# Design review: a minibinder against an SIS domain protein

The target, from a Holdemanella SIS domain-containing protein: MTIRNINVEQLNVILSLIQNAKHVLVCAVGNTIPVVLDCMFKFNEIGISTFTSTIWENQASYALGLDSNDVVIAISNSGESSQVLAVFREMKKRHVHTIGITNTLEDSQDQISQCEELYASLKV

The starting minibinder, 86 residues long: SAKEKLKEIIDEMFDVLDEAVKAQPEAFDLLKTLFRTKIGLLMYNFFQEERENGGEMSEEELEEFYEELQEHIEERFAEGKEIKNA

The two are predicted to dock like this:
Amino acid sequence: MTIRNINVEQLNVILSLIQNAKHVLVCAVGNTIPVVLDCMFKFNEIGISTFTSTIWENQASYALGLDSNDVVIAISNSGESSQVLAVFREMKKRHVHTIGITNTLEDSQDQISQCEELYASLKV
Amino acid sequence: SAKEKLKEIIDEMFDVLDEAVKAQPEAFDLLKTLFRTKIGLLMYNFFQEERENGGEMSEEELEEFYEELQEHIEERFAEGKEIKNA
């Protein structure tokens, strides 16, 4: 019970960031592209202006126009994509809010420290 | 077992989802999208590891487990929608 309440509070921060974002970019490469396309369609259906592309360079080009009113959601399979991490680092440098969603079951501290502002409480 | 651990993790995630939907019912569609994304990544990793590392399940057992898990996931999302509409 107590652990679930802590996770809900983290979710509320993530929800607030996404709901207040002027623009949302969803980033991923490779096998996660279908997931990000579905995410984009569903977010736009509920009125959250969301962009992604099957072409990484379009994602990166879009990211360069973002600012502190915007959010980037990076979806990473095992945290290995150097392209996605490079966008994440650039977005942090520009004070764009960044949220990471990963498939790792590792202890939460390692992933949180890499993306301190932004880890979804979806990790165990 | 690895199957039981995955099911337990997914159920814990749904317990958090249900709590979040109770607190902010209007956010259900956004919460569902986020949780479906995360669960999808967890399942992808689990099944890829079972196939690549010569896990103990046969392909038939993996397919049965996948279908069981998908049905359970959809049942849990439907329960969350009922909470939203309550």
């Amino acid at each position: 019970m107590t652990i679930r309440n802590i996770n809900v509070e983290q979710l509320n921060v993530i929800l607030s960031l996404i709901q207040n974002a002027k623009h949302v970019l969803v980033c991923a490469v490779g096998n996660t592209i279908p997931v990000v396309l579905d995410c984009m369609f569903k977010f736009n259906e509920i009125g959250i202006s969301t962009f992604t592309s099957t072409i990484w360079e379009n994602q990166a080009s879009y990211a360069l126009g973002l600012d502190s009113n915007d959010v980037v959601i990076a979806i990473s399979n095992s945290g290995e994509s150097s392209q996605v991490l490079a966008v994440f680092r650039e977005m942090k440098k520009r004070h764009v809010h960044t949220i990471g969603i990963t498939n790792t079951l590792e202890d939460s501290q390692d992933q949180i420290s890499q993306c301190e502002e932004l880890y979804a409480s979806l990790k165990v | 077992s690895a199957k039981e651990k995955l099911k337990e993790i997914i159920d814990e995630m749904f317990d958090v989802l249900d709590e979040a939907v109770k607190a902010q019912p209007e956010a259900f569609d956004l919460l569902k999208t986020l949780f479906r994304t995360k669960i999808g990544l967890l399942m992808y990793n689990f099944f890829q590891e079972e196939r690549e590392n010569g896990g103990e399940m046969s392909e038939e057992e993996l397919e049965e487990f996948y279908e069981e898990l998908q049905e359970h996931i959809e049942e849990r999302f439907a329960e969350g929608k009922e909470i939203k509409n309550a």

The site combined target helices bearing L11, L15, I18, V35, C39 and F43 with strand residues I75 and T102 and nearby loops. Binder helix 2 made most of the contacts, while helix 1 reached target V8, L122 and V124. Below, residues belong to the binder unless marked as the target's.

All structures and outcomes were computed predictions, not measurements.

## Round 1: E12Y, D29L, L31E

Together, E12Y, D29L and L31E gave a predicted worse binder and were dropped. The variant could not be placed reliably on the target. L31 had rested against target L11 and L15, so a charge there plausibly hurt, although no edit was tested alone.

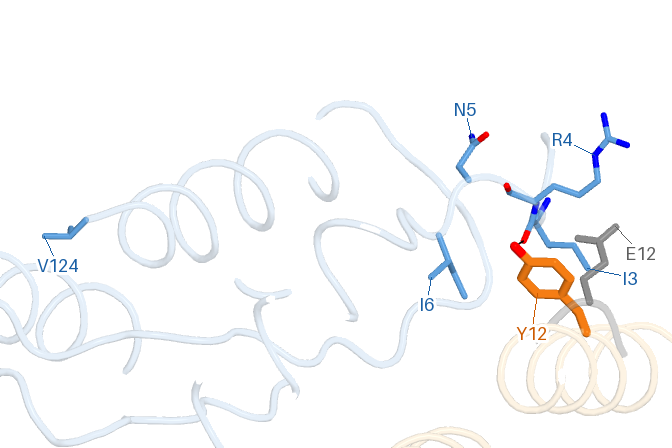
E12Y, with the old side chain gray, the new one orange, and target residues including R4, I6 and V124 blue. These views use one predicted model apiece and draw its polar contacts as dashes; the text goes by what most predictions agree on, which may be fewer bonds.

## Round 2: L42V

When L42V was introduced, predicted binding held steady, and the starting design stayed. Both leucine and valine only grazed target N103, suggesting that this helix 2 side chain contributed little.

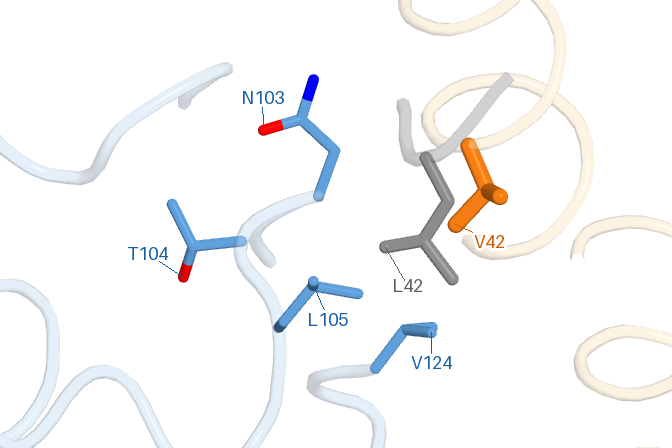
L42V with target N103, L105 and V124.

## Round 3: Q48A

Variant Q48A matched the starting design in predicted affinity and was not kept. Neither side chain made a lasting target contact from this helix 2 position, which may explain the tolerance.

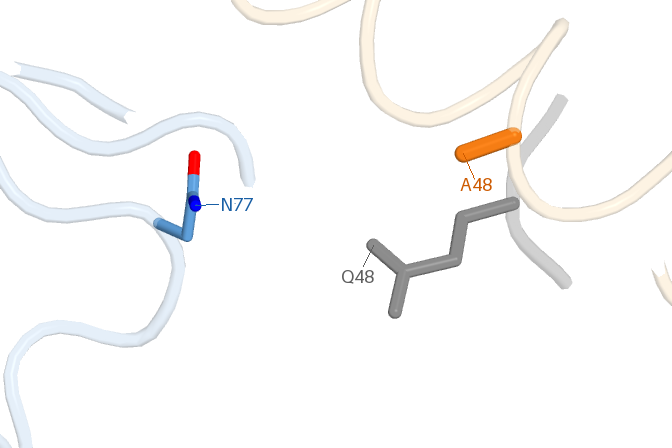
Q48A with target N77.

## Round 4: E19K

E19K, in helix 1, was modelled as neutral and set aside. Glutamate had leaned on target V8, whereas lysine scarcely reached it. Neither that contact nor the sign of the charge appeared important.

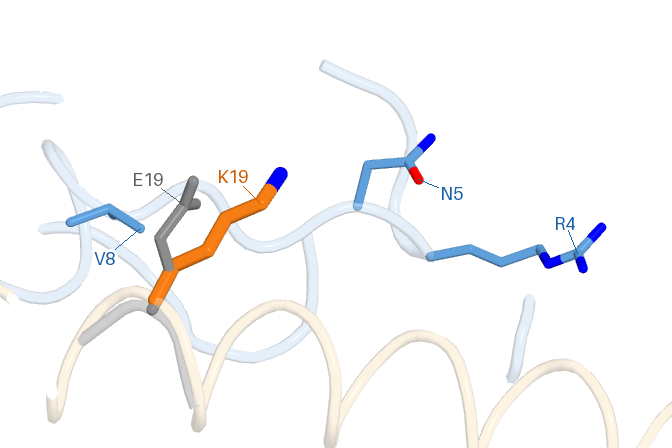
E19K with target R4, N5 and V8.

## Round 5: K38Q

With K38Q in helix 2, predicted binding was about the same, so lysine stayed. It had hydrogen-bonded to the backbone of target T102 and lain against target L122. Glutamine met target Y119 instead, perhaps an even trade.

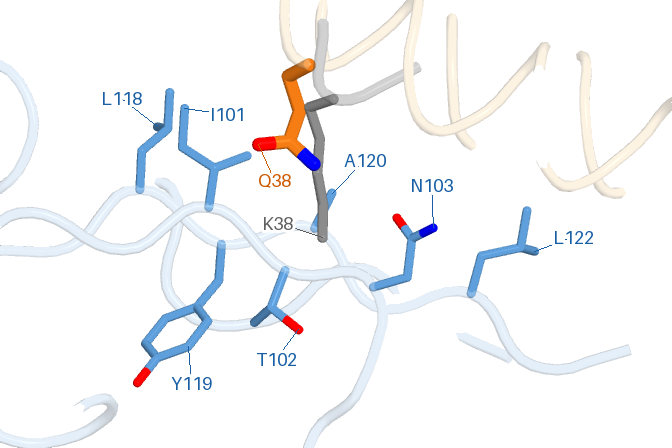
K38Q with target T102, Y119 and L122.

## Round 6: M13R, F35S, T37W

The variant combining M13R, F35S and T37W fell far below the start in predicted affinity and was dropped. No reliable bound arrangement emerged. M13 had contacted target L122, F35 target L11, and T37 target V35 and I75. Lost hydrophobic packing or crowding by tryptophan could have been responsible, but the effects were not separated.

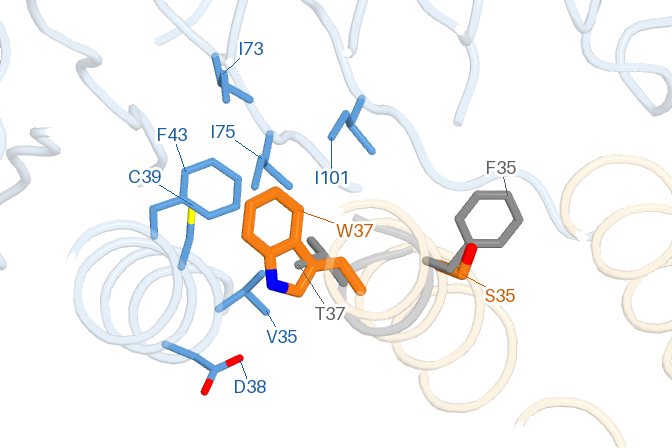
T37W and F35S with target V35, C39, F43 and I75.

## Round 7: F35P

F35P gave a far worse binder in the prediction and was rejected. The phenylalanine ring had lain against target L11, while the variant had no dependable placement. Proline both removes that ring and lacks the backbone NH that a helix needs, so the cause could have been lost packing, a distorted helix 2, or both.

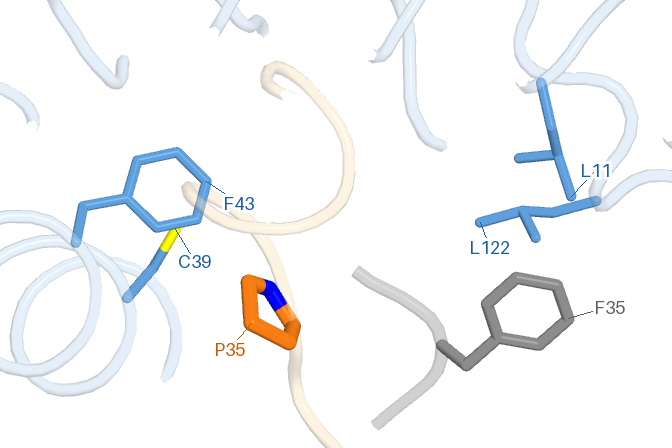
F35P laid onto the earlier design's pose, with target L11, F43 and L122.

## Round 8: V16Q

When V16Q entered helix 1, predicted binding held level, and valine stayed. Valine had skimmed target R4 and V8, whereas the longer glutamine settled against target N5 and I6. Packing lost elsewhere, on target V35 and L122, may have offset this.

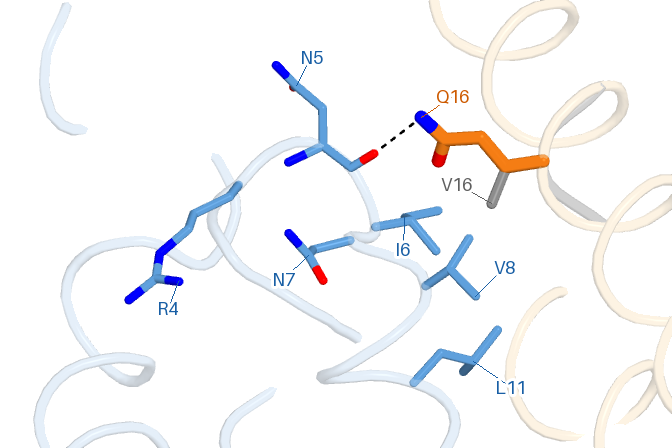
V16Q with target R4, N5, I6 and V8.

## Round 9: K38N

Variant K38N matched the start in computed affinity and was not retained. Like glutamine, asparagine gave up the hydrogen bond to target T102 and contacted target Y119. Lysine's charge and reach therefore seemed dispensable in this background.

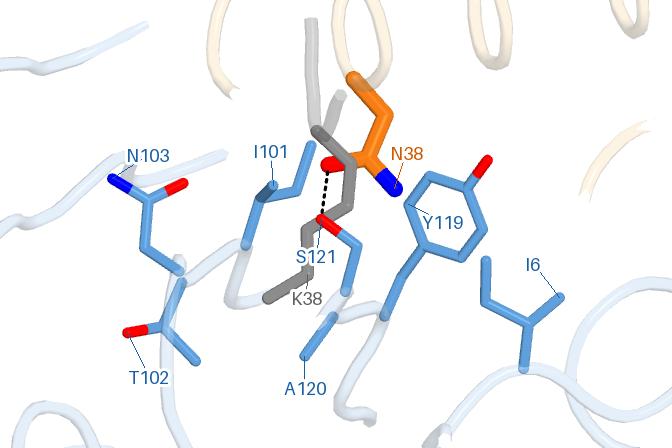
K38N with target T102, N103 and Y119.

## Round 10: Y44H

Y44H, in helix 2, was predicted to be neutral and was left out. Tyrosine had both touched and hydrogen-bonded to target N31, a loop residue. Histidine kept a ring against that residue and bonded to its backbone instead, with no evident benefit.

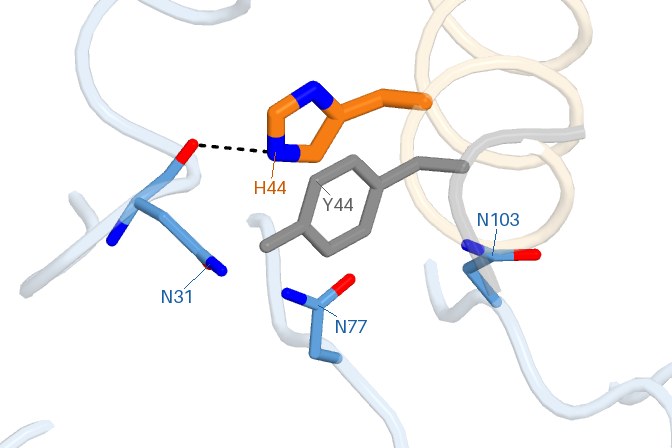
Y44H with target N31, N77 and N103.

## Round 11: Y44Q

When Y44Q was introduced, predicted binding improved, making this the best design so far. Glutamine gave up the ring packing and hydrogen-bonded to the backbone of target N31, while L34 gained contact with target F43. Histidine had produced both new contacts too, so they did not explain the gain. A flexible amide may simply have suited this polar loop better than either ring.

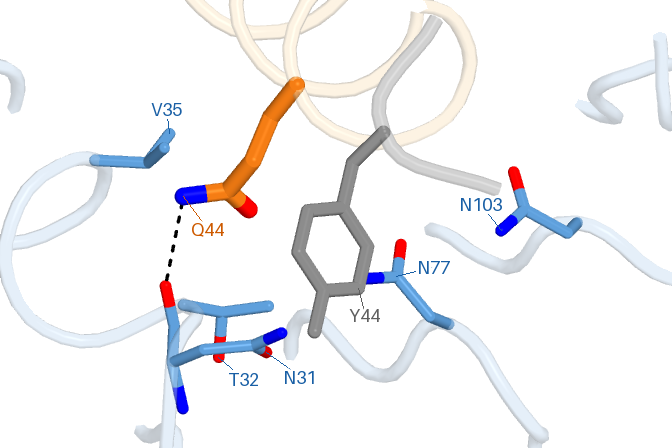
Y44Q with target N31, T32 and V35.

## Round 12: I9M

Variant I9M matched the Y44Q design in predicted affinity and was not kept. In that design, I9 in helix 1 had no persistent partner, and methionine only brushed target I3 and V124. The binder shifted, gaining a hydrogen bond from the L41 backbone to target N103 but separating L34 from target F43.

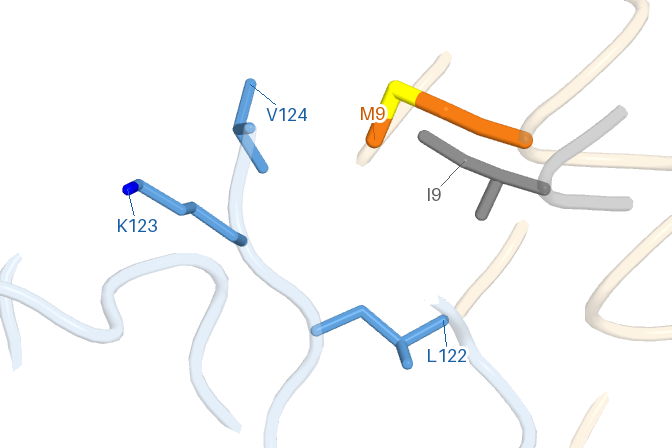
I9M with target L122, K123 and V124.

## Round 13: T33V

T33V gave a far better predicted binder and was carried forward with Y44Q. Both side chains sat against target K42 and F43 from helix 2. Valine has nearly threonine's shape, with a methyl replacing the hydroxyl, so it probably suited the aromatic ring and the lysine's hydrocarbon stem without burying a polar group. It is also somewhat more hydrophobic overall. Elsewhere, R36 gained packing against target K42, and L42 against target V124.

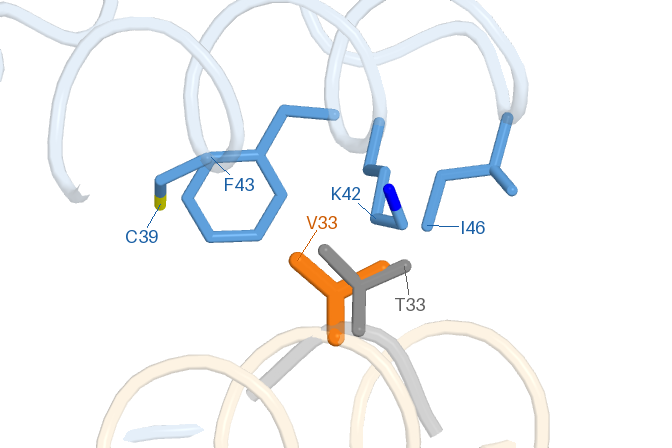
T33V with target C39, K42, F43 and I46.

## Round 14: I9Q

With I9Q added to the best design so far, predicted binding held steady, and isoleucine stayed. I9 by then lay against target L105 and V124, whereas glutamine made only glancing contact with target M1, I3 and V124. That hydrophobic packing seemed to be worth little.

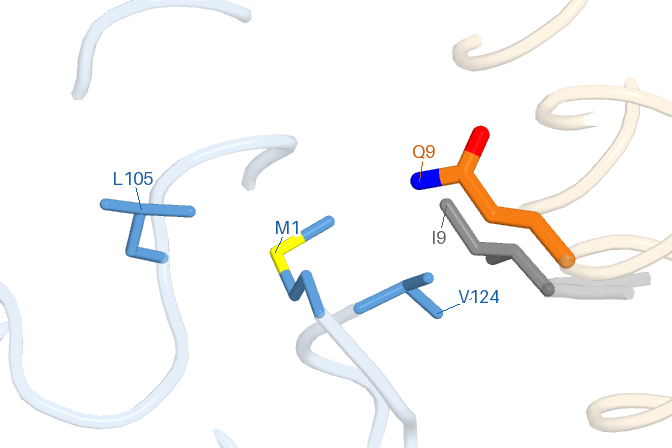
I9Q with target M1, L105 and V124.

## Round 15: G40N

Variant G40N rose in predicted affinity and became the best design so far. Glycine had offered no stable contact from this point in helix 2. Asparagine reached target V35 and hydrogen-bonded to target D38. Its amide can donate to a carboxylate, which probably made use of a previously unengaged partner.

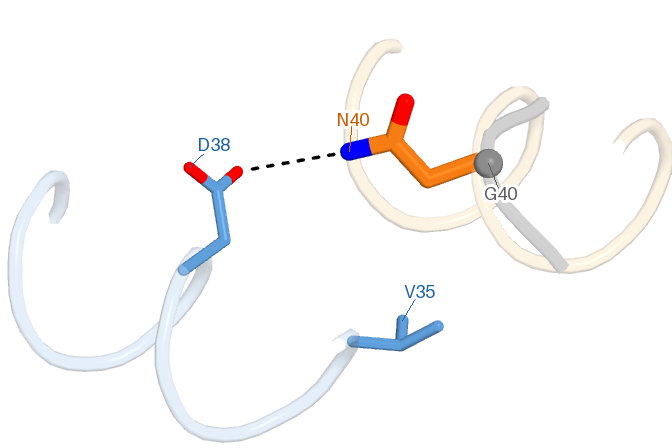
G40N with target V35 and D38.

## Round 16: T37I

T37I was modelled as a far worse binder and rejected. Threonine had rested on target C39, and isoleucine added target V35, I75 and I101. However, N40 lost its hydrogen bond to target D38. The extra bulk may have displaced helix 2, outweighing both the added packing and the relief of a like-charge approach between R36 and target K42.

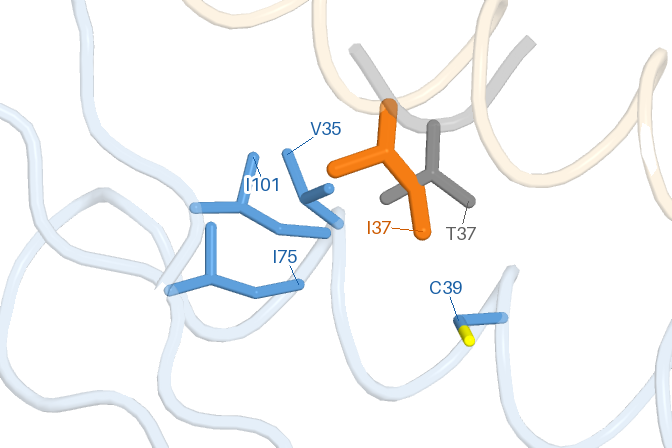
T37I with target V35, C39, I75 and I101.

## Round 17: M13K

When M13K was introduced, predicted binding stayed level, and the edit was not adopted. Methionine no longer had a consistent partner. Lysine lay against target V124, a contact at the chain's end that apparently added little.

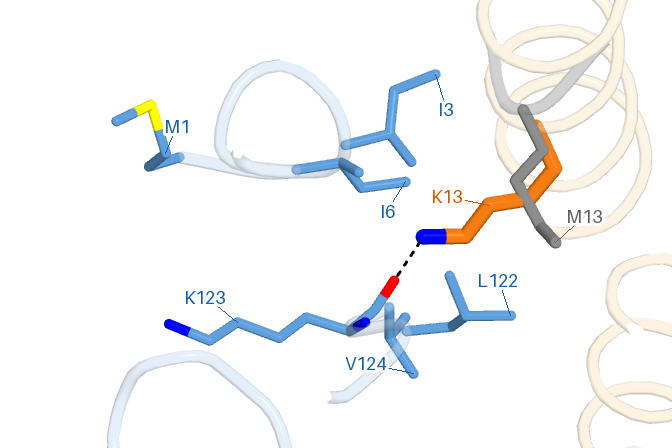
M13K with target L122, K123 and V124.

## Round 18: I9Q, M13K, N45G

The variant with I9Q, M13K and N45G exceeded the best design so far in predicted affinity, and all three edits were kept. Unlike methionine, K13 hydrogen-bonded to the backbone of target L122 and K123, whose carbonyls suit an ammonium group. Position 9 loosened its contact with target V124. N45 had grazed target N77 and N103, and glycine grazed only the former. Q44 traded its bond to the target N31 backbone for packing.

I9Q and M13K had each been neutral alone, pointing to N45G or a joint effect, but N45G was never isolated.

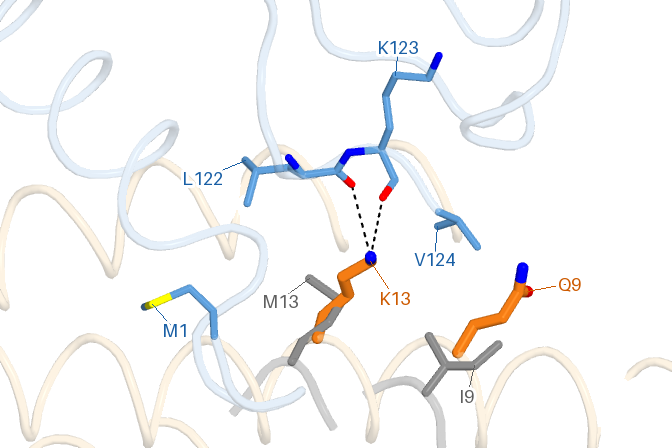
M13K and I9Q with target M1, L122, K123 and V124.

## Round 19: L41A

L41A, in helix 2, was predicted to be neutral, so leucine stayed. It had spanned target I75 to N77 and I101 to N103, whereas alanine touched only target N103. New contacts from L6 and Q9 to target L105 may have compensated, but the contacts did not clearly explain why so much packing was expendable.

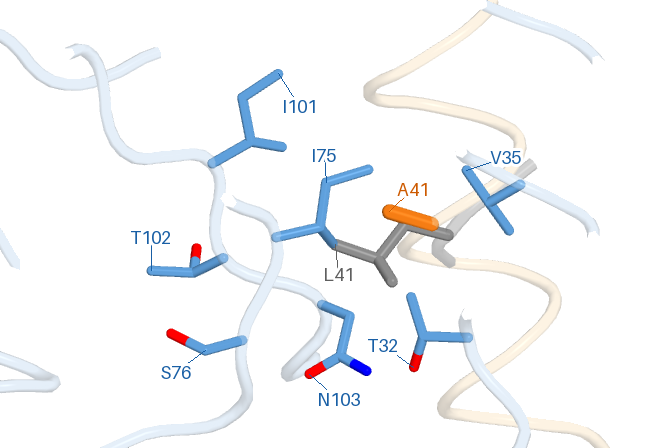
L41A with target I75, S76, I101, T102 and N103.

## The final design and the target's preferences

The best design overall came from round 18 and was predicted to bind far better than the start. It carried I9Q, M13K, T33V, G40N, Y44Q and N45G.

Final sequence: SAKEKLKEQIDEKFDVLDEAVKAQPEAFDLLKVLFRTKINLLMQGFFQEERENGGEMSEEELEEFYEELQEHIEERFAEGKEIKNA

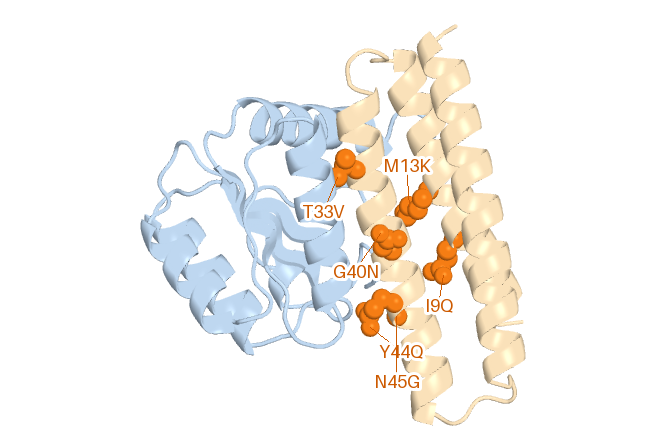
The final complex, with the target pale blue, the binder pale orange and side chains that differ from the start as orange spheres.

The predictions favored a hydrophobic face on helix 2, with L30, L31, L34 and F35 covering target L11, L15 and I18, although L30 and L34 were never varied. The clearest preference was for valine over threonine at position 33, against target K42 and F43. Farther along, they favored amides: asparagine at 40 for target D38 and glutamine at 44 beside target N31 and T32. Lysine at 13, reaching the target's terminal backbone, was favored only as part of the set with Q9 and G45.

Positions 16, 19, 38, 41, 42 and 48 tolerated the substitutions tried, so extensive contact did not always mark an essential side chain. The predictions argued for keeping position 37 small, avoiding proline at 35 and, less certainly, keeping charged or polar residues out of positions 31 and 35.